# Interface replacements in a minibinder against an LprI-like protein

The target is a Hymenobacter protein containing a lysozyme inhibitor LprI-like N-terminal domain. Its site is mostly helical, with polar, charged and nonpolar side chains.

Target sequence: MKKGVLLVALLVASLAATAQTQAAMNAKTCGEYRKADQQLNQLYQQVLKLYAKDAVFLKAFKASQVAWLKFRDAQTEALFPKQPTEVKQVTYGSVYSLCNCQSLTSLTNDRNKQLKVWVVGIEEGDVCSGSVRRKAQ

Starting binder, 78 residues: MSIYEQYNLIVLPADQKILAVEQAVNQFIASIGGKDKEAIKKAKKLQVEITKEILKEQDELLAKVKKEAKDKGYFGFN

A model of the two together, with the target as the first chain:
């Protein structure tokens, strides 16, 4: 009798601990996505400031950001498709939040690398710089 | 309070509720040995319905936060 109660208590404690661990991992992983998004916003605003006198570039740059946001959302939907009657958190499980935020972090960090090129600039002598400003030396 | 903190105060409780519903359904399925397919189907359907309601409440609470995030140029608060 006491062994059966102890076994049930250990099983319940294991399930509760697993839920708390999953929630903590979801929150941590989605926190990393929010940091990547904050960096994206900061880099985007820096490009707007640095290139404020180049209207031709800024028009093209803003359009590139719109296109990237559409790509991001489409790729996320392709990774986690669902029927209209489904809910992704149930279809893919409660780990969905973690997995979705991991994918978004990766996509956003790749975009941040691209925007950093305009912010940092390119070394003198790089013939493929295009619109990118020349780096101060 | 940062917009990030405002967002988390809404999202974290909703995520915890979704996890709790998932666990309750999994415990129910385990308690019947996974053998009653109709009972499992009904439990999964109820899980979807409850989770949809949790997400609807979250979306309503997030409306102001998402608008502020958009106005400030954040891209990740869809």

The binder has two helices and a C-terminal loop. Each trial replaces binder residues in the current lead, the best design so far. All structures and effects are computed, and none has been confirmed by experiment.

## The second helix and the terminal loop

Trial 1 changes glutamine 47 to isoleucine, leucine 55 to phenylalanine and phenylalanine 77 to glutamate. The predicted verdict is strongly destabilizing for binding. In the starting design, Gln47 rests on target Val90, Leu55 lies against target Gln89, and Phe77 grazes target Arg34 and Asp37. The variant cannot be placed reliably on the target, so its contacts offer no explanation, and it is dropped.

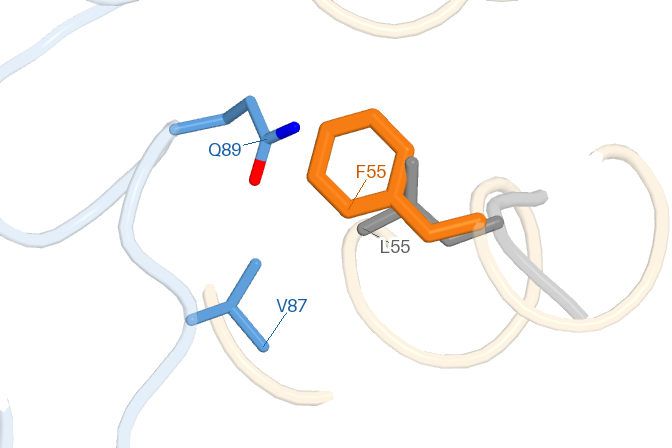
Leucine 55 to phenylalanine, overlaid on the earlier pose near target Val87 and Gln89, with the old side chain gray, the new one orange and target residues blue. Each close-up shows one of several predicted models, with close polar atoms joined by dashes; the text counts only contacts that most of the models share.

Trial 2 changes leucine 19 to threonine, phenylalanine 75 to asparagine and phenylalanine 77 to tyrosine. Relative to the current lead, predicted binding is essentially unchanged. Thr19 trades target Ala23 for Ala19, and Tyr77 remains peripheral. Asn75 gives up the ring's packing on target Leu40, Tyr44, Gln65 and Leu69 but hydrogen-bonds to target Asn41, while binder Asn8 takes over from Tyr7 in bonding to target Arg34. The new polar contacts may offset the lost packing. The starting design stays.

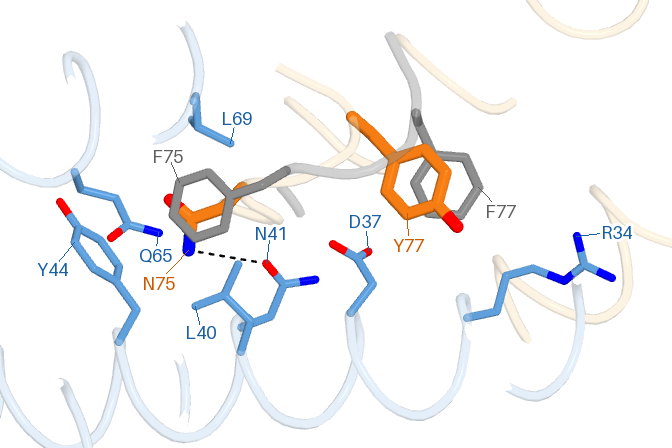
Phenylalanine 75 to asparagine and phenylalanine 77 to tyrosine, with target Arg34, Asp37, Asn41, Tyr44 and Leu69.

Trial 3 changes asparagine 8 to serine and phenylalanine 75 to isoleucine. Following these replacements, the binder is predicted to bind more strongly. Ser8 hydrogen-bonds to target Arg34, where Asn8 had no steady contact. Ile75 keeps the packing on target Tyr44, Gln65 and Leu69, and its backbone bonds to Asn41 instead of Asp37 and Arg72. Binder Tyr4 also gains hydrogen bonds to target Asp37, although Tyr7 and Gly76 lose some of theirs. The smaller, branched side chain may let the loop settle differently, but neither replacement can be credited alone. Both enter the current lead.

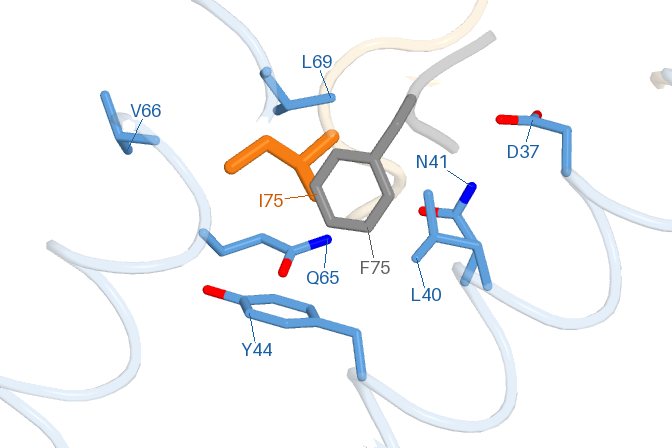
Phenylalanine 75 to isoleucine, with target Asn41, Tyr44, Gln65 and Leu69.

## The chain ends near target Asp37 and Asn41

Trial 4 changes tyrosine 4 to histidine and asparagine 78 to serine. In this variant, the binder's modelled hold is weaker. Tyr4 packs along target Arg34, Asp37 and Gln38 and hydrogen-bonds to Asp37, Asn41 and the nearby backbone. His4 retains only the packing on Arg34 and Gln38, plausibly because it lacks the reach of the tyrosine hydroxyl. Ser78 also loses the bond that Asn78 makes to target Tyr33. Either loss could contribute, and neither replacement is kept.

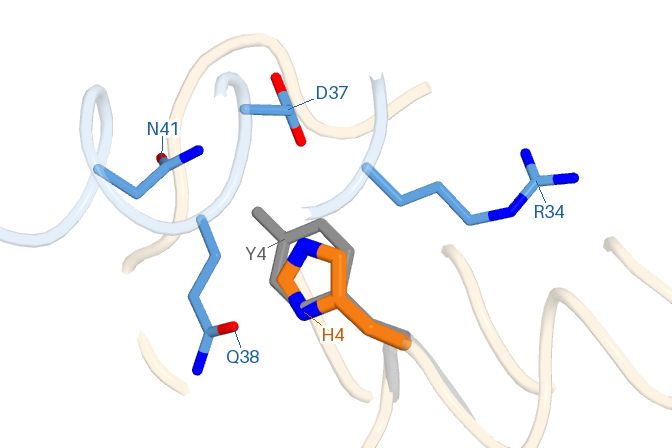
Tyrosine 4 to histidine, with target Arg34, Asp37, Gln38 and Asn41.

Trial 5 changes glycine 73 to alanine, isoleucine 75 to serine and asparagine 78 to histidine. Predicted binding is sharply down against the current lead, and no dependable pose emerges. In the lead, the Gly73 backbone bonds to target Gln45, Ile75 covers the Tyr44 and Leu69 patch, and Asn78 bonds to Tyr33. Serine offers little nonpolar surface and alanine restricts the backbone, so the loop may no longer seat. The cause is unresolved, and the lead stands.

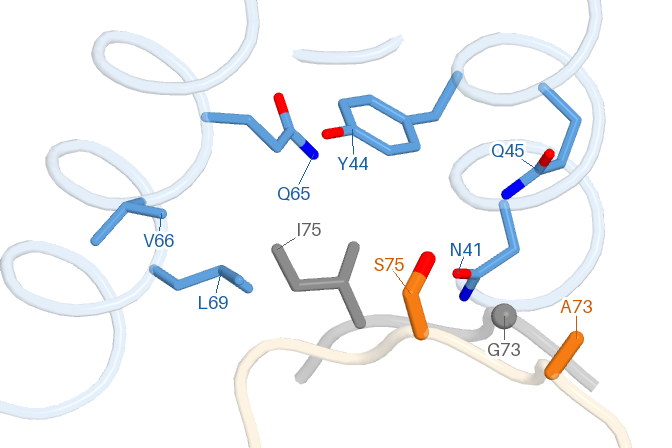
Isoleucine 75 to serine and glycine 73 to alanine, overlaid on the earlier pose near target Asn41, Tyr44, Gln45 and Leu69.

## The first helix and the loop backbone

Trial 6 changes tyrosine 7 to histidine, leucine 19 to isoleucine and lysine 42 to glutamate. The computed binding outlook is positive. Ile19 keeps leucine's packing on target Ala19 and Ala23 and exchanges Ser94 for Gln22. Tyr7 only brushed target Arg34, and neither His7 nor either residue at position 42 has a steady contact. Isoleucine may fit the small alanines well, but the contacts do not clearly explain the gain, especially as binder Tyr4 loses its bonds to target Asn41 and the Asp37 backbone. All three replacements are carried forward.

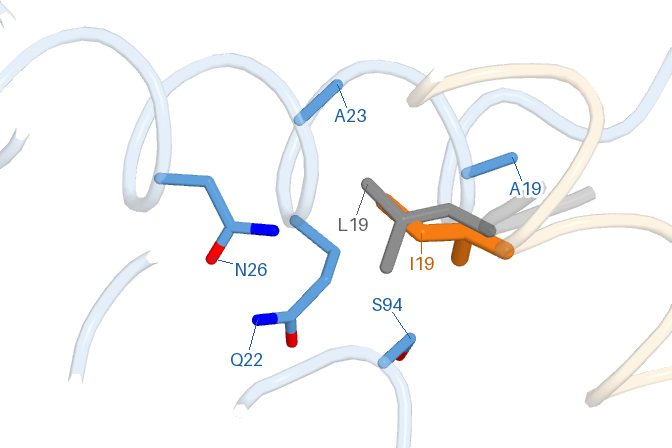
Leucine 19 to isoleucine, with target Ala19, Gln22, Ala23 and Ser94.

Trial 7 changes valine 11 to alanine and glycine 76 to serine. The predicted verdict is neutral for binding. Position 11 has no steady contact in either form. Gly76 bonds to target Arg72 through its backbone, whereas Ser76 uses its hydroxyl for Asp37 and Arg72 and its backbone for Asn41. Meanwhile binder Tyr4 lets go of target Asp37 and the Gln38 backbone and bonds to Asn41. The contacts appear to be redistributed without net benefit, and the lead is retained.

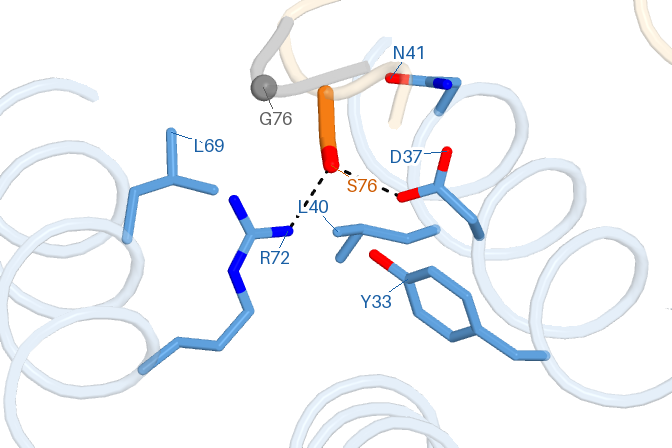
Glycine 76 to serine, with target Asp37, Asn41 and Arg72.

Trial 8 changes leucine 9 to alanine and glycine 76 to serine. Relative to the current lead, modelled binding persists at about the same level. Neither Leu9 nor Ala9 engages the target. Ser76 forms the same bonds as in trial 7, and binder Tyr4 again releases target Asp37, suggesting an exchange of partners. Neither replacement is adopted.

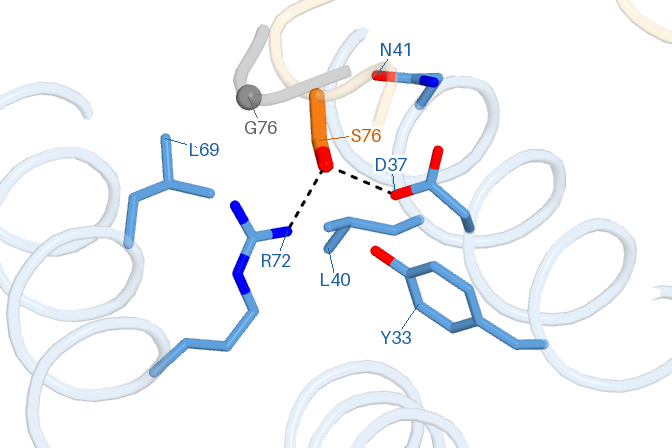
Glycine 76 to serine, beside target Tyr33, Asp37, Asn41 and Arg72.

## The helices near target Val90 and Ser94

Trial 9 changes glutamate 22 to arginine, glutamate 49 to arginine and glycine 73 to alanine. With these replacements, the binder is expected to bind more weakly. Glu22 packs on target Ser94 and hydrogen-bonds to both its side chain and backbone, a role suited to a carboxylate. Arg22 instead reaches target Gly93 and the Val90 backbone. Ala73 loses the backbone bond to target Gln45, while position 49 stays out of contact. The losses at Ser94 and Gln45 are both plausible causes, and the variant is set aside.

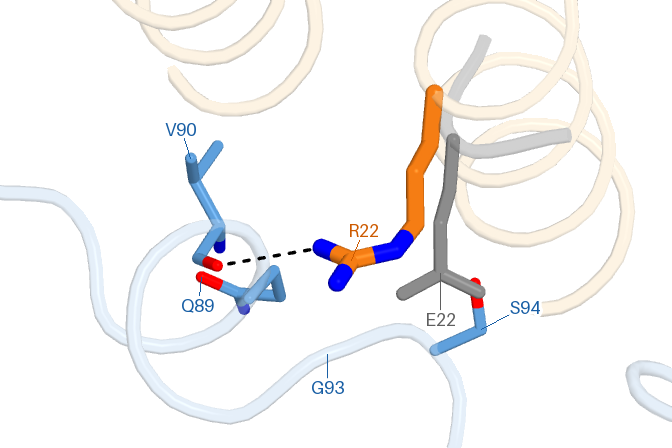
Glutamate 22 to arginine, with target Val90, Gly93 and Ser94.

Trial 10 changes valine 21 to isoleucine, phenylalanine 28 to tyrosine and valine 48 to leucine. The variant's predicted hold on the target is about unchanged. Positions 21 and 28 make no steady contact before or after. Leu48 keeps valine's packing on target Val90 and extends to Val87, so this nonpolar patch seems to accept a longer side chain without rewarding it. The lead remains.

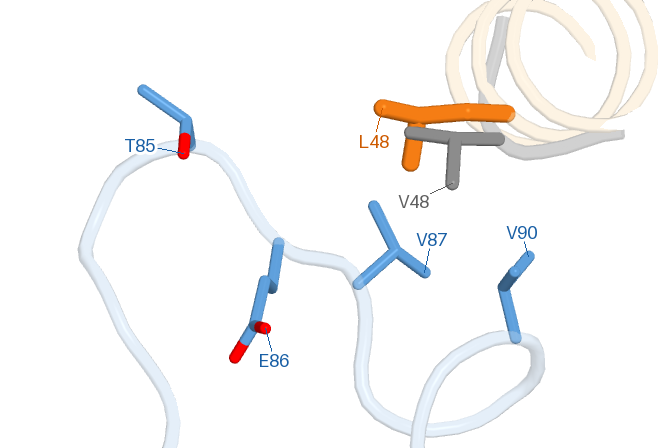
Valine 48 to leucine, with target Val87 and Val90.

## The helix margins and the loop

Trial 11 changes leucine 12 to lysine, leucine 61 to lysine and aspartate 71 to glutamate. Computed binding is flat against the current lead. Leu12 only skims target Ala23 and Ala27. Lys12 brings a positive charge near target Arg34 with no evident penalty, perhaps because the flexible side chain can stay solvated. Positions 61 and 71 remain out of contact, and nothing is carried forward.

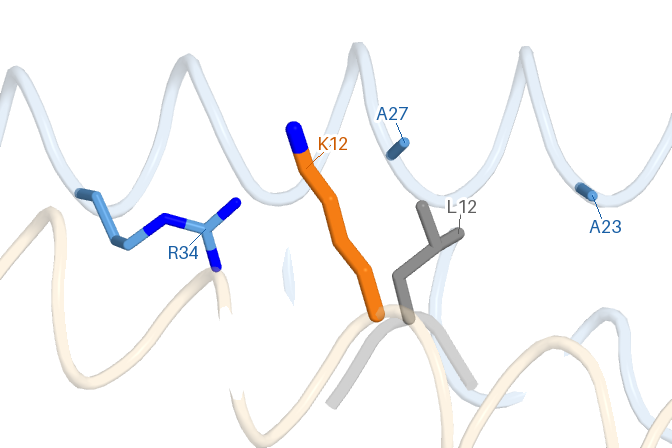
Leucine 12 to lysine, with target Ala23, Ala27 and Arg34.

Trial 12 changes lysine 70 to alanine and glycine 76 to serine. The predicted binding outlook is neutral. Position 70 has no steady partner either way. Ser76 again bonds to target Asp37, Asn41 and Arg72, while binder Tyr4 loses Asp37 and the Gln38 backbone. The lead is unchanged.

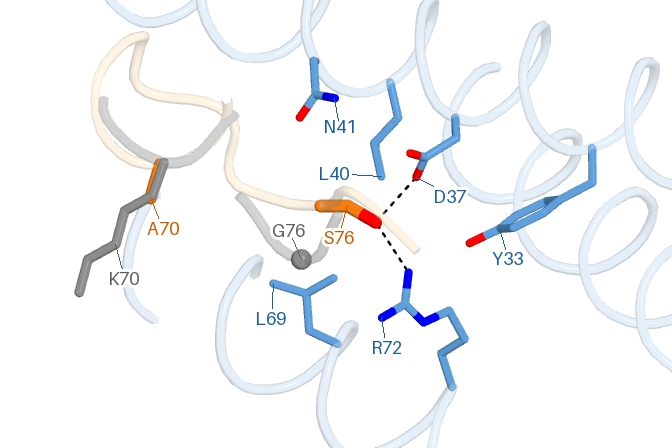
Lysine 70 to alanine and glycine 76 to serine, with target Asp37, Asn41 and Arg72.

Trial 13 changes leucine 12 to tyrosine and glycine 76 to serine. The modelled verdict is neutral for binding. Tyr12 packs on target Ala23 and Ala27, which leucine scarcely reaches. Ser76 keeps glycine's backbone bond to target Arg72 and adds bonds to Asp37 and Asn41. This time binder Tyr4 keeps its contacts, but Ile75 loses target Leu69. Serine's new bonds thus repeatedly coincide with a loss nearby, which may explain the lack of benefit. The lead stays.

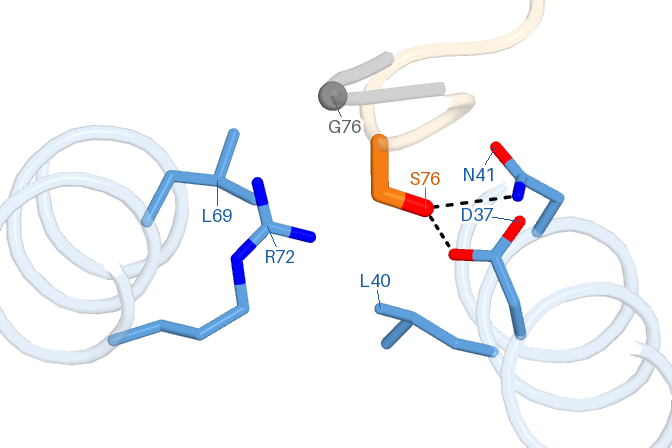
Glycine 76 to serine, with target Asp37, Asn41, Leu69 and Arg72.

Trial 14 changes aspartate 15 to proline, valine 48 to threonine and isoleucine 75 to valine. Relative to the current lead, predicted binding deteriorates greatly. Pro15 loses aspartate's hydrogen bond to target Asn26 and, lacking a backbone NH, may distort the first helix. The more polar Thr48 shifts from target Val90 to Val87, and Val75 no longer reaches target Gln65. Proline is the leading suspect on chemical grounds, although it is not tested alone. The variant is discarded.

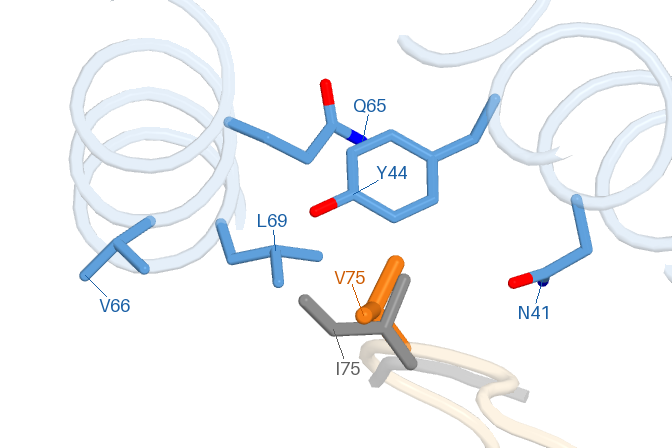
Isoleucine 75 to valine, with target Asn41, Tyr44, Gln65 and Leu69.

Trial 15 changes leucine 12 to phenylalanine and isoleucine 18 to valine. Following these replacements, the binder is predicted to bind about as strongly as before. Phe12 covers target Ala23 and Ala27 more closely than leucine does, and Val18 preserves isoleucine's packing on target Gln89. With lysine and tyrosine also tolerated, position 12 appears to contribute little. The lead holds.

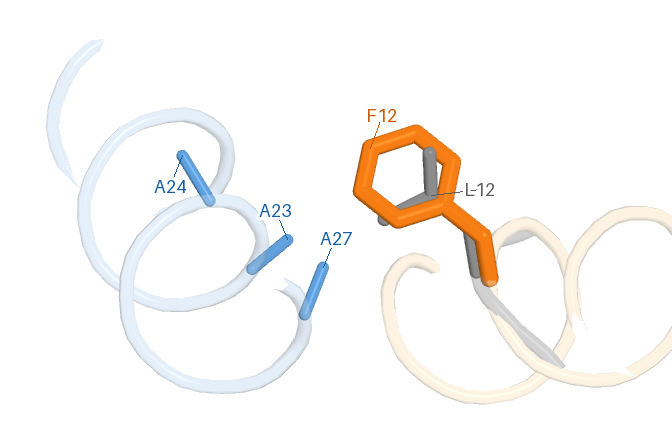
Leucine 12 to phenylalanine, with target Ala23, Ala24 and Ala27.

Trial 16 changes alanine 24 to glycine and leucine 46 to histidine. In this variant, the computed hold is much the same. Neither position steadily touches the target before or after, and binder Leu12 merely adds packing on target Ala27. Glycine generally destabilizes helices, but no cost is apparent here. Neither replacement is kept.

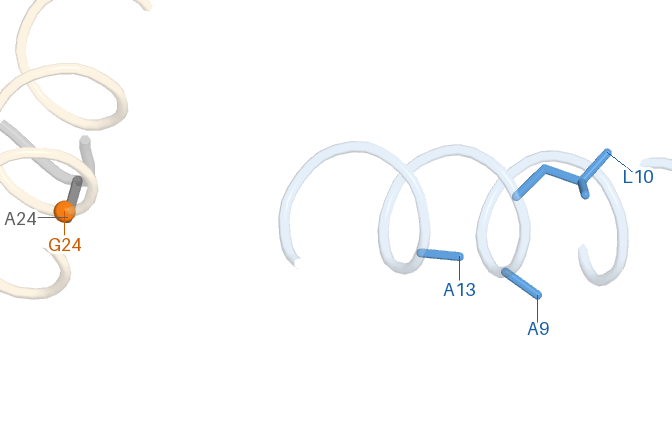
Alanine 24 to glycine, with target Ala9, Leu10 and Ala13.

Trial 17 changes lysine 52 to threonine and isoleucine 75 to valine. Predicted binding is level with the current lead, which is retained. The shorter Thr52 largely loses lysine's packing on target Val87. Val75 gives up target Gln65 but keeps Tyr44, Leu69 and the backbone bond to Asn41. This tolerance suggests that the large loss in trial 14 owes more to Pro15 or Thr48.

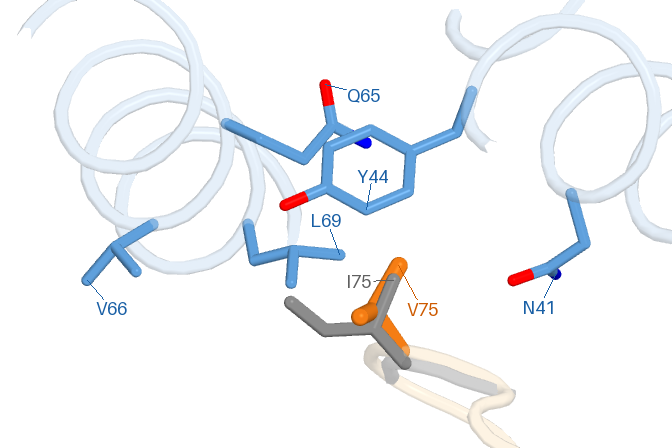
Isoleucine 75 to valine, beside target Tyr44, Gln65, Val66 and Leu69.

## The interface as a whole

The best design is the lead from trial 6. It carries tyrosine 7 to histidine, asparagine 8 to serine, leucine 19 to isoleucine, lysine 42 to glutamate and phenylalanine 75 to isoleucine. Its interface is modelled with confidence, and it is predicted to bind far better than the starting design.

Final sequence: MSIYEQHSLIVLPADQKIIAVEQAVNQFIASIGGKDKEAIKEAKKLQVEITKEILKEQDELLAKVKKEAKDKGYIGFN

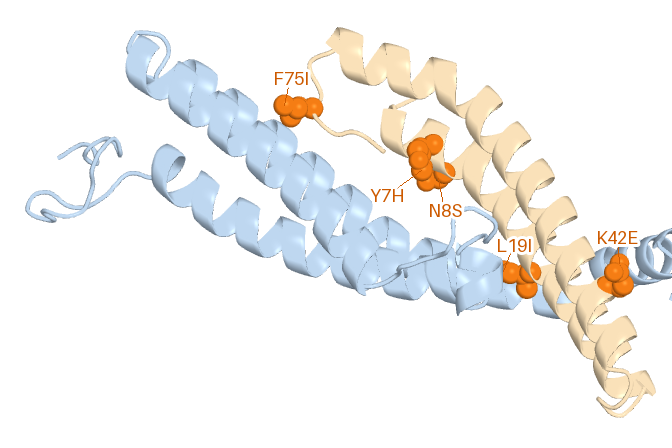
The whole final complex, with the target pale blue, the binder pale orange and side chains that differ from the start as orange spheres.

Because replacements are made in groups, preferences at single positions are inferences. On the binder's first helix, the predictions favor tyrosine at 4 for target Asp37 and Gln38, a small polar residue at 8 for Arg34, aspartate at 15 for Asn26 and glutamate at 22 for Ser94. Between these anchors, they favor branched nonpolar residues at 18 against target Gln89 and at 19 against Ala19, Gln22 and Ala23.

On the second helix, they favor keeping binder Gln47, Thr51, Leu55 and a nonpolar residue at 48 against target Val87, Gln89 and Val90. In the loop, they favor isoleucine or valine at 75 on target Tyr44 and Leu69, with Gly73 and Gly76 offering their backbones to target Gln45 and Arg72.

The combinations predicted to weaken binding advise against proline in the first helix, charge reversal at binder position 22, a shorter side chain at 4 and several simultaneous changes to the loop. Extra contacts from binder positions 12 and 76 bring no predicted gain.